Designing a small helical binder for a ribosome silencing factor

This site on the ribosome silencing factor from Parolsenella poses two chemical problems at once. A binder has to cover a patch of aromatic and aliphatic side chains, and it also has to satisfy the neighboring loops, which are rich in aspartate and exposed backbone. All structures and outcomes here are computed predictions, not measurements.

Target sequence: MTQPMDVAREAALAADAKKATDIVALDVRGLSDVADAIVVCTAANSRLASSVVDEVEDRLRSRFGLSALSVTGENDGPWVLADFGDVLVHVFSPEGRDYYRIERLWGDAPAIDVAFED

Starting binder sequence: MSNEEQIRKLREDAEAKEALRRYVEANIKRRRGELSKREYGRLWRELMEAFKKVFGGDPDTMYDFFSLVVFLERSGKLEELLEEVER

Folding the sequences together gives this model.
């Protein structure tokens, strides 16, 4: 049984493993009719952004049998969206994270507790 | 790309306008409890694919439109976008 909150936690852990920063997982149930959770993170450059997306895809496939339905914005952009259905994963450049302020769209969403590895 | 340019490109693409129309109609049904979350999500993904086709997958433009749709949806004003696109 796949729980969206567990998927979001795994995606956040995958991003952390690939050195993404400012990682936040948000519970958007009751706020979004599209997704149950979003994961937001920052990758210092496009190579790291690709590495983050690849690791998220690998772990979600391995643990939950989930593949991305689509990935938008790859190749040097300030924003990548990896869509896993109930969970959306956003990877920003540092400039994109500061400019777009994605938290303004979801500022009322509760954070999902993620046990990051020290 | 400005919102005006985004609207103009959508007006010029029949497939994208239809995807938006379907999504707006779905939003109305969803708020009335007449459409499942699963079907709503499918229509959202069709809309995102139509935007990607129109905007060439440009990340800045895709984010601008993604965020506009989320904002209008959450404020109950999504129908206004369709009106602008169909004008």

The binder meets the site mainly through its third and fourth helices. Each design mutates the best binder so far, called the parent. Mutated residues always belong to the binder, and the partners they touch belong to the target.

The first design changes lysine 37 to tyrosine and glutamate 73 to lysine. Lys37 rests against Asp33 and forms a salt bridge with Asp36, while Glu73 lies near the like charge of Asp33. The predicted outcome is a large loss of binding. No reliable pose emerges, so the lost salt bridge is only a possible cause.

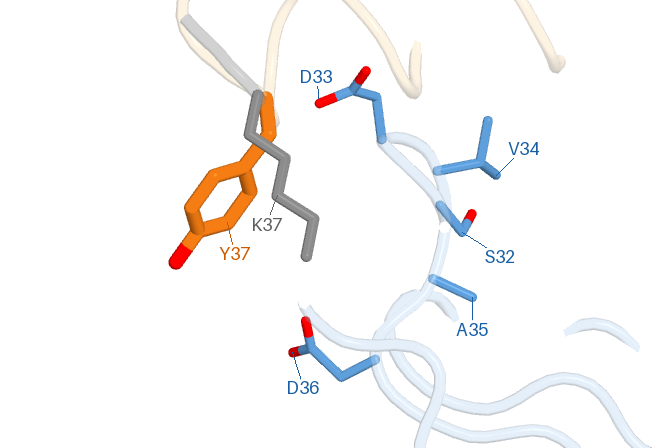
Lysine 37 to tyrosine, overlaid on the parent's pose near Asp33 and Asp36, with the old side chain gray, the new one orange and target residues blue. In every panel, a dashed line is a polar contact in that particular model; the description keeps to bonds found in a majority of the models.

The next design combines tyrosine 23 to arginine, at a residue that grazes Val34, with lysine 37 to leucine, at the partner of Asp36. Per the model, the pair probably impairs recognition severely. The binder again cannot be placed with confidence. Both designs remove the charge at 37, but neither does so alone.

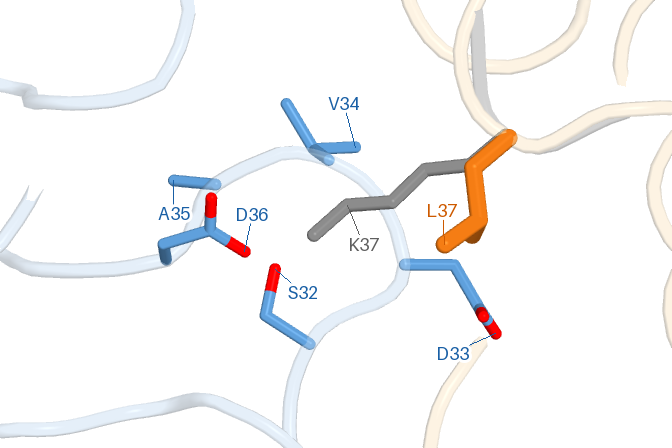
Lysine 37 to leucine, overlaid on the parent's pose beside target residues Ser32 to Asp36.

Tryptophan 44 to phenylalanine comes with serine 67 to glutamine. Trp44 lies against Val34 and Leu88, and Ser67 against Leu105. Relative to the parent, these mutations seem to disfavor complex formation strongly. There is no dependable pose, though a smaller ring might underfill its space and glutamine might crowd Leu105.

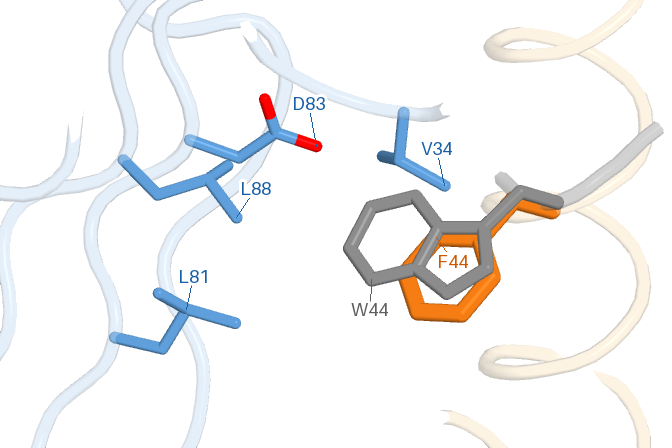
Tryptophan 44 to phenylalanine, with the target's Val34, Leu81, Asp83 and Leu88.

Glycine 41 to arginine alters a third-helix position with no steady target contact. This variant probably binds much more strongly, and it becomes the parent. Arg41 forms salt bridges with Asp36 and Asp86, lies along Val34 and Ala35, and hydrogen bonds to the backbone of Asp33, Val34 and Ala35. The likely reason is that its long side chain reaches the acidic loops, where the guanidinium group can serve carboxylates and backbone carbonyls together. Elsewhere, the binder's Phe66 gains contact with Leu81, and its Glu73 a hydrogen bond to Ser32.

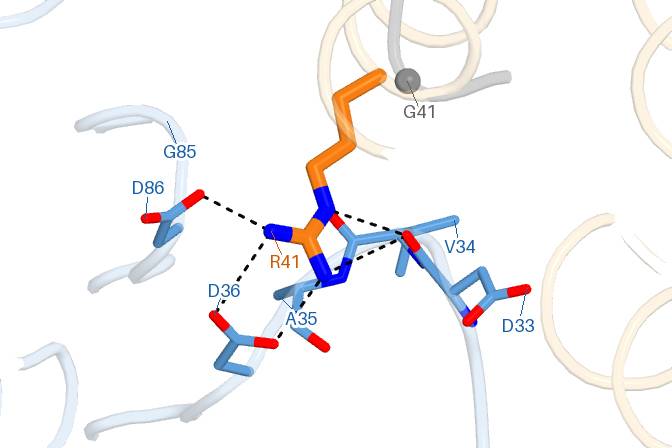
Glycine 41 to arginine, with target residues Asp33 to Asp36, Gly85 and Asp86.

Arginine 30 to glutamate is paired with glutamate 73 to tyrosine. Arg30 makes a salt bridge with Asp33, and Glu73 hydrogen bonds to Ser32 and the Asp33 backbone. Adding these mutations should make binding much weaker. Glu30 now sets a negative charge beside Asp33, while Tyr73 lies along the loop and bonds to the target's Gly30 backbone instead. Repulsion and the lost Ser32 bond may both contribute.

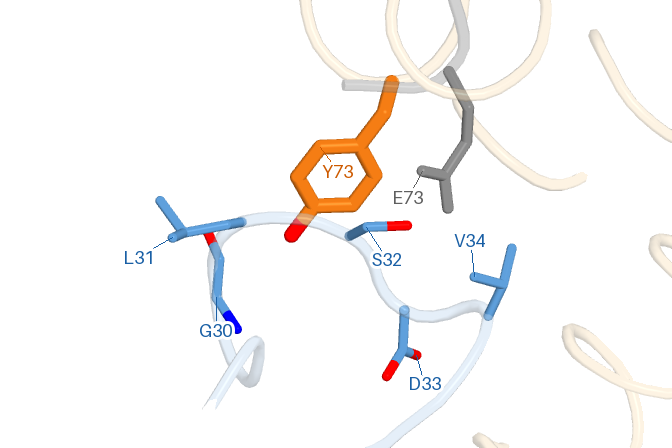
Glutamate 73 to tyrosine, beside target residues Gly30 to Val34.

Another design makes tyrosine 40 to histidine, valine 70 to leucine and arginine 74 to methionine. Tyr40 covers Asp33 and Val34, and Val70 meets Leu105 and Trp106. Arg74 bonds to the backbone of Leu31 and Leu105 and pairs with Asp108. Following these mutations, predicted binding is greatly reduced. Without a trustworthy pose, the loss cannot be assigned to any one of them.

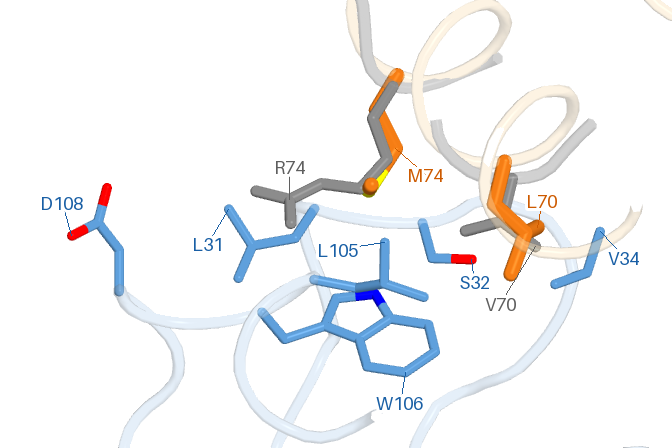
Arginine 74 to methionine and valine 70 to leucine, near the target's Leu31, Leu105, Trp106 and Asp108.

Next come arginine 41 to valine, lysine 52 to glutamine and glutamate 73 to histidine. Arg41 engages the acidic loops, Lys52 hydrogen bonds to Thr72, and Glu73 to Ser32. The computed outcome is a large loss of binding, with no well-defined complex. Valine can supply none of arginine's polar bonds, which plausibly accounts for part of it.

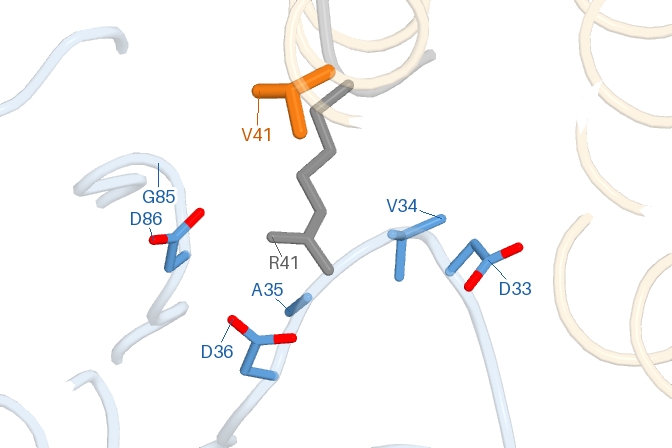
Arginine 41 to valine, overlaid on the parent's pose near Asp33, Asp36 and Asp86.

Threonine 61 to serine and valine 85 to leucine alter residues with no steady hold on the target. Per the model, they probably enhance recognition, and both carry forward in the new parent. Neither new side chain makes a steady contact, so the interface does not explain the gain.

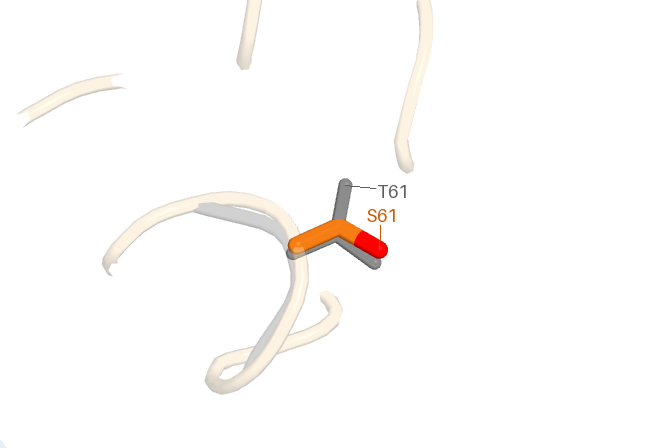
Threonine 61 to serine, with no target residue near enough to draw.

The following design has tyrosine 23 to histidine, arginine 41 to alanine and glutamate 73 to aspartate. Tyr23 brushes Val34, Arg41 bridges Asp36 and Asp86, and Glu73 bonds to Ser32. Relative to the parent, this set seems to disfavor complex formation heavily. Ala41 only skims Asp33 and Val34, and His23 and Asp73 make no steady contact. The shorter side chains probably cannot reach the loop, even though aspartate keeps glutamate's charge.

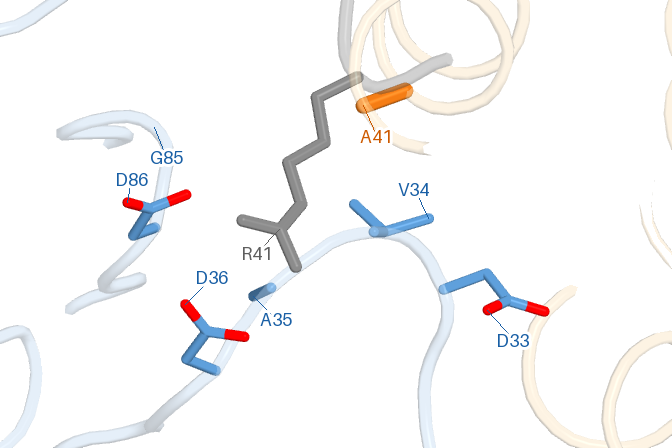
Arginine 41 to alanine, with target residues Asp33 to Asp36 and Asp86.

Lysine 52 to glutamate is tried with serine 67 to valine. Lys52 bonds to the Val71 backbone and leans on Thr72, while Ser67 just reaches Leu105. The variant probably binds about as strongly as the parent, which is retained. Glu52 loses the backbone bond, whereas Val67 sits more fully against Leu105, so opposing effects may cancel.

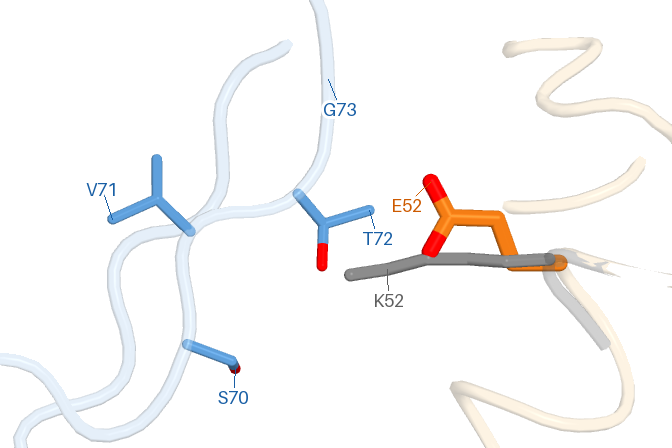
Lysine 52 to glutamate in the double mutant, beside target residues Ser70 to Gly73.

Lysine 52 to glutamate is then made alone, at the same contact with Val71 and Thr72. Adding it should make binding much weaker. Glu52 hardly reaches Thr72 and cannot donate a hydrogen bond to a backbone carbonyl, and the binder's Phe66 slips off Leu81. The comparison suggests that Val67 compensates in the previous design, perhaps through its nonpolar contact with Leu105.

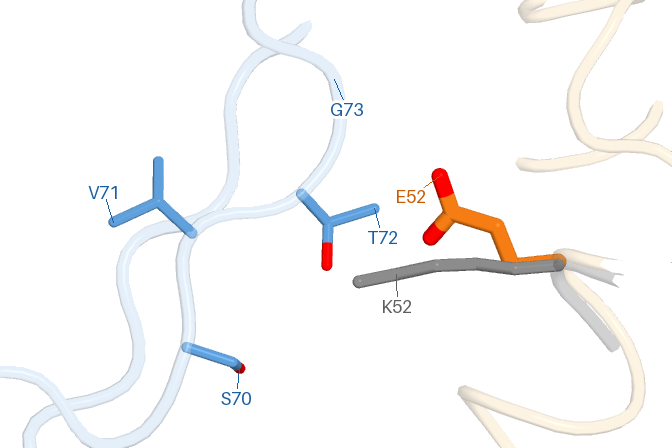
Lysine 52 to glutamate alone, beside target residues Ser70 to Gly73.

Arginine 30 to glutamine and arginine 41 to glycine change the partner of Asp33 and the partner of Asp36 and Asp86. Following these mutations, modelled binding is sharply reduced, and no convincing pose remains. The starting binder has a defined pose with Gly41, which hints that Arg30 also matters, although the backgrounds differ slightly.

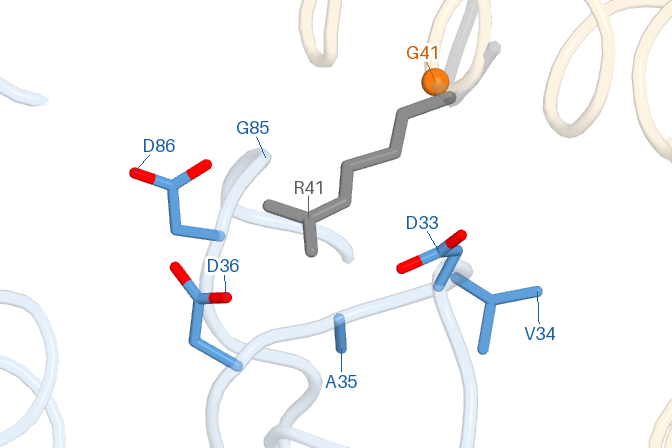
Arginine 41 to glycine, overlaid on the parent's pose near Asp33, Asp36 and Asp86.

Alanine 14 to proline, tyrosine 23 to phenylalanine and glutamate 86 to arginine come together. Only Tyr23 touches the target, lightly, at Val34. The predicted outcome is a gain in binding, and all three pass into the new parent. None of the new residues makes a steady contact. The binder's Pro59 and Asp60 gain contacts with Tyr100, while its Lys52 loses the bond to Val71. The effect appears indirect, and no single mutation can be credited.

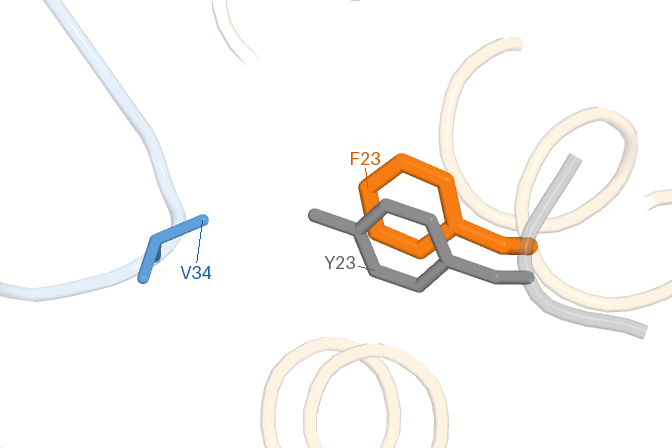
Tyrosine 23 to phenylalanine, with the target's Val34.

Arginine 45 to methionine accompanies phenylalanine 66 to leucine. Arg45 touches Leu69 and pairs with Asp83, and Phe66 nestles among Trp79, Leu81, Leu88, His90 and Trp106. Per the model, these mutations probably impair recognition badly. The binder adopts a different pose, with Met45 on Trp79 and Leu81, and Leu66 on Leu105. Losing the salt bridge, the large ring or both may free it from its original position.

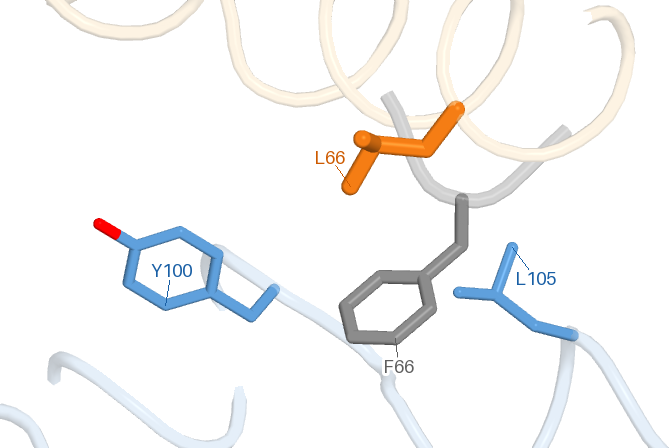
Phenylalanine 66 to leucine, with the old binder overlaid on the new pose near Tyr100 and Leu105.

Glutamate 73 to lysine is now made alone, at the residue that bonds to Ser32 and the Asp33 backbone. Relative to the parent, it seems to disfavor complex formation. Lys73 gains a salt bridge with Asp33 but loses both of those hydrogen bonds. They are apparently worth more here than a complementary charge.

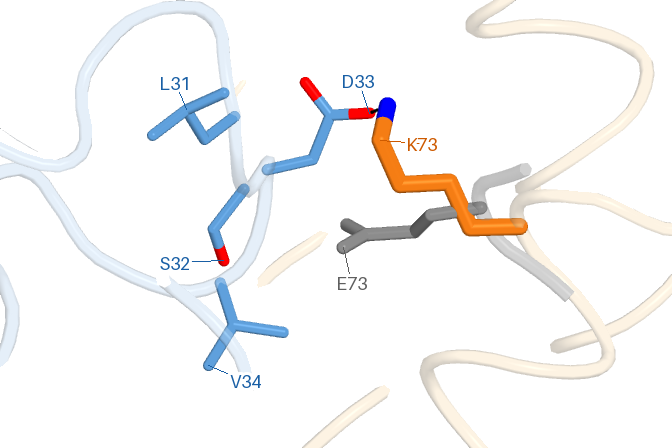
Glutamate 73 to lysine, beside target residues Leu31 to Val34.

A further design carries lysine 37 to aspartate, tyrosine 40 to phenylalanine and proline 59 to lysine. Lys37 pairs with Asp36, Tyr40 covers Asp33 and Val34, and Pro59 sits against Pro78 and Tyr100. The variant probably binds far less strongly, and its placement is uncertain. Aspartate facing Asp36 could be repulsive, but the other mutations may share the cost.

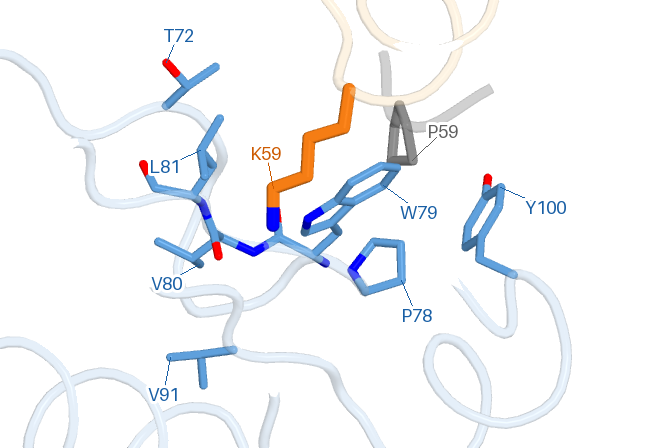
Proline 59 to lysine, overlaid on the parent's pose near Pro78, Trp79 and Tyr100.

Methionine 48 to isoleucine, phenylalanine 66 to asparagine and valine 70 to threonine are made together. Met48 grazes Leu81, Phe66 fills the hydrophobic patch, and Val70 lightly touches Leu105 and Trp106. Adding these should make binding much weaker. The pose shifts, with Ile48 on Trp79, Asn66 on Leu105 and Thr70 out of steady contact. Both replacements of Phe66 coincide with a displaced binder, suggesting that the ring helps seat it.

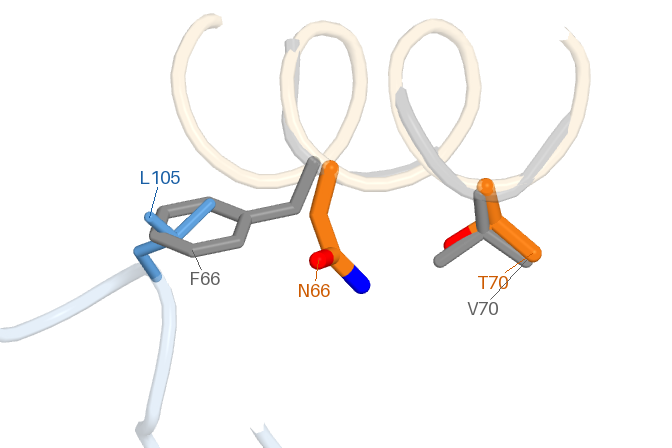
Phenylalanine 66 to asparagine and valine 70 to threonine, with the old binder overlaid on the new pose near Leu105.

Arginine 74 to tyrosine changes a residue that bonds to the Leu105 backbone. Following this mutation, predicted binding is essentially unaltered, and the parent stays. Tyr74 bonds to the Leu31 backbone instead, so one hydrogen bond may simply substitute for another.

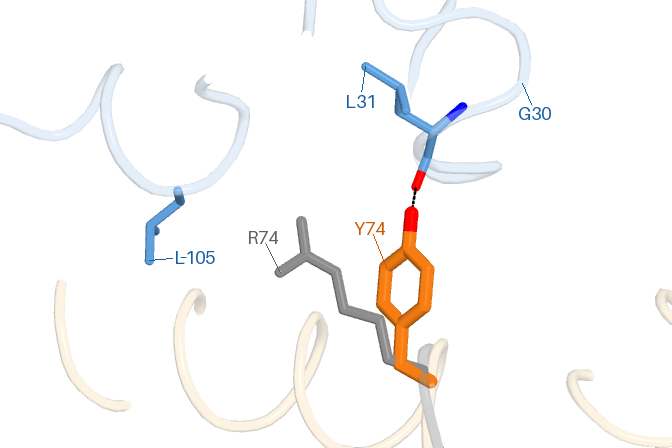
Arginine 74 to tyrosine, with the target's Gly30, Leu31 and Leu105.

Aspartate 60 to tyrosine is combined with glutamate 73 to proline. Asp60 hydrogen bonds to Tyr100, and Glu73 to Ser32 and the Asp33 backbone. The predicted outcome is a large loss of binding. Tyr60 lies against Tyr99 and Tyr100 without the hydrogen bonds, and Pro73 makes no steady contact. Proline may also distort the fourth helix, where Phe66 loses touch with Leu88 and Trp106 of the target.

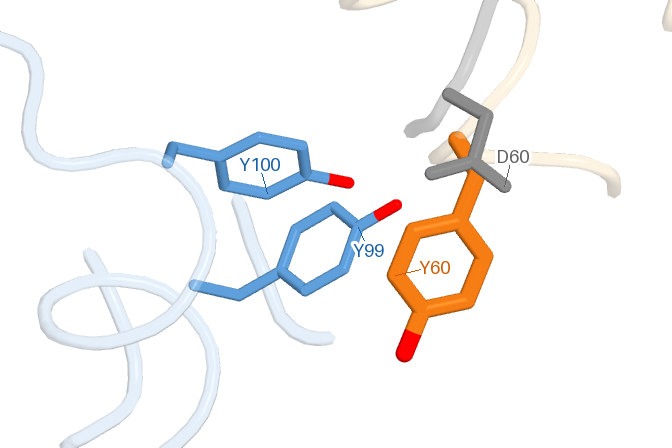
Aspartate 60 to tyrosine, with the target's Tyr99 and Tyr100.

The best design overall carries alanine 14 to proline, tyrosine 23 to phenylalanine, glycine 41 to arginine, threonine 61 to serine, valine 85 to leucine and glutamate 86 to arginine. It is predicted to bind far better than the starting binder, with a confidently modelled interface.

Final binder sequence: MSNEEQIRKLREDPEAKEALRRFVEANIKRRRGELSKREYRRLWRELMEAFKKVFGGDPDSMYDFFSLVVFLERSGKLEELLEELRR

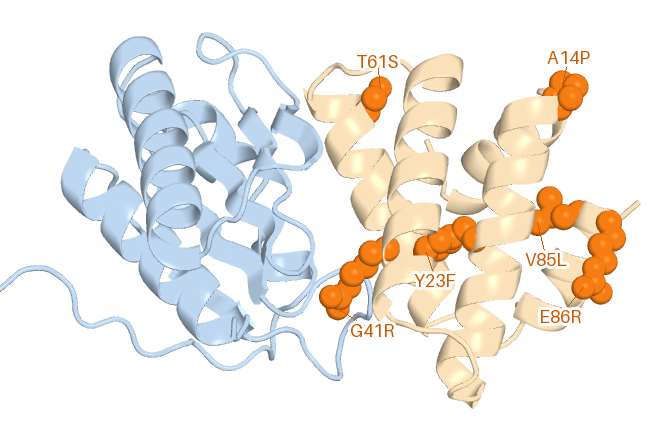
The final complex, with the target pale blue, the binder pale orange and side chains that differ from the start as orange spheres.

Against the target's acidic loops, the predictions favor long, positively charged side chains. The clearest case is arginine at binder position 41, which reaches Asp36, Asp86 and the loop backbone. Arg30, Lys37 and Arg45 pair with Asp33, Asp36 and Asp83, though none is tested alone. Position 73 is the exception, where glutamate bonded to Ser32 is preferred over lysine.

Over the hydrophobic surface, the predictions favor keeping the binder's large rings: Phe66 among Trp79, Leu81 and Trp106, Trp44 on Val34 and Leu88, Tyr40 on Val34, and Tyr63 between Trp79 and Leu105. Binder residues Pro59 and Asp60 hold the edge at Tyr100. These preferences rest on contacts and combined mutations, so they are less certain. Position 74 accepts arginine or tyrosine, and valine at 67 merits a test of its own. The predictions argue against shortening residue 41 or 73, shrinking the ring at 66, placing acids at 30 or 37, and putting glutamate at 52 without a compensating change.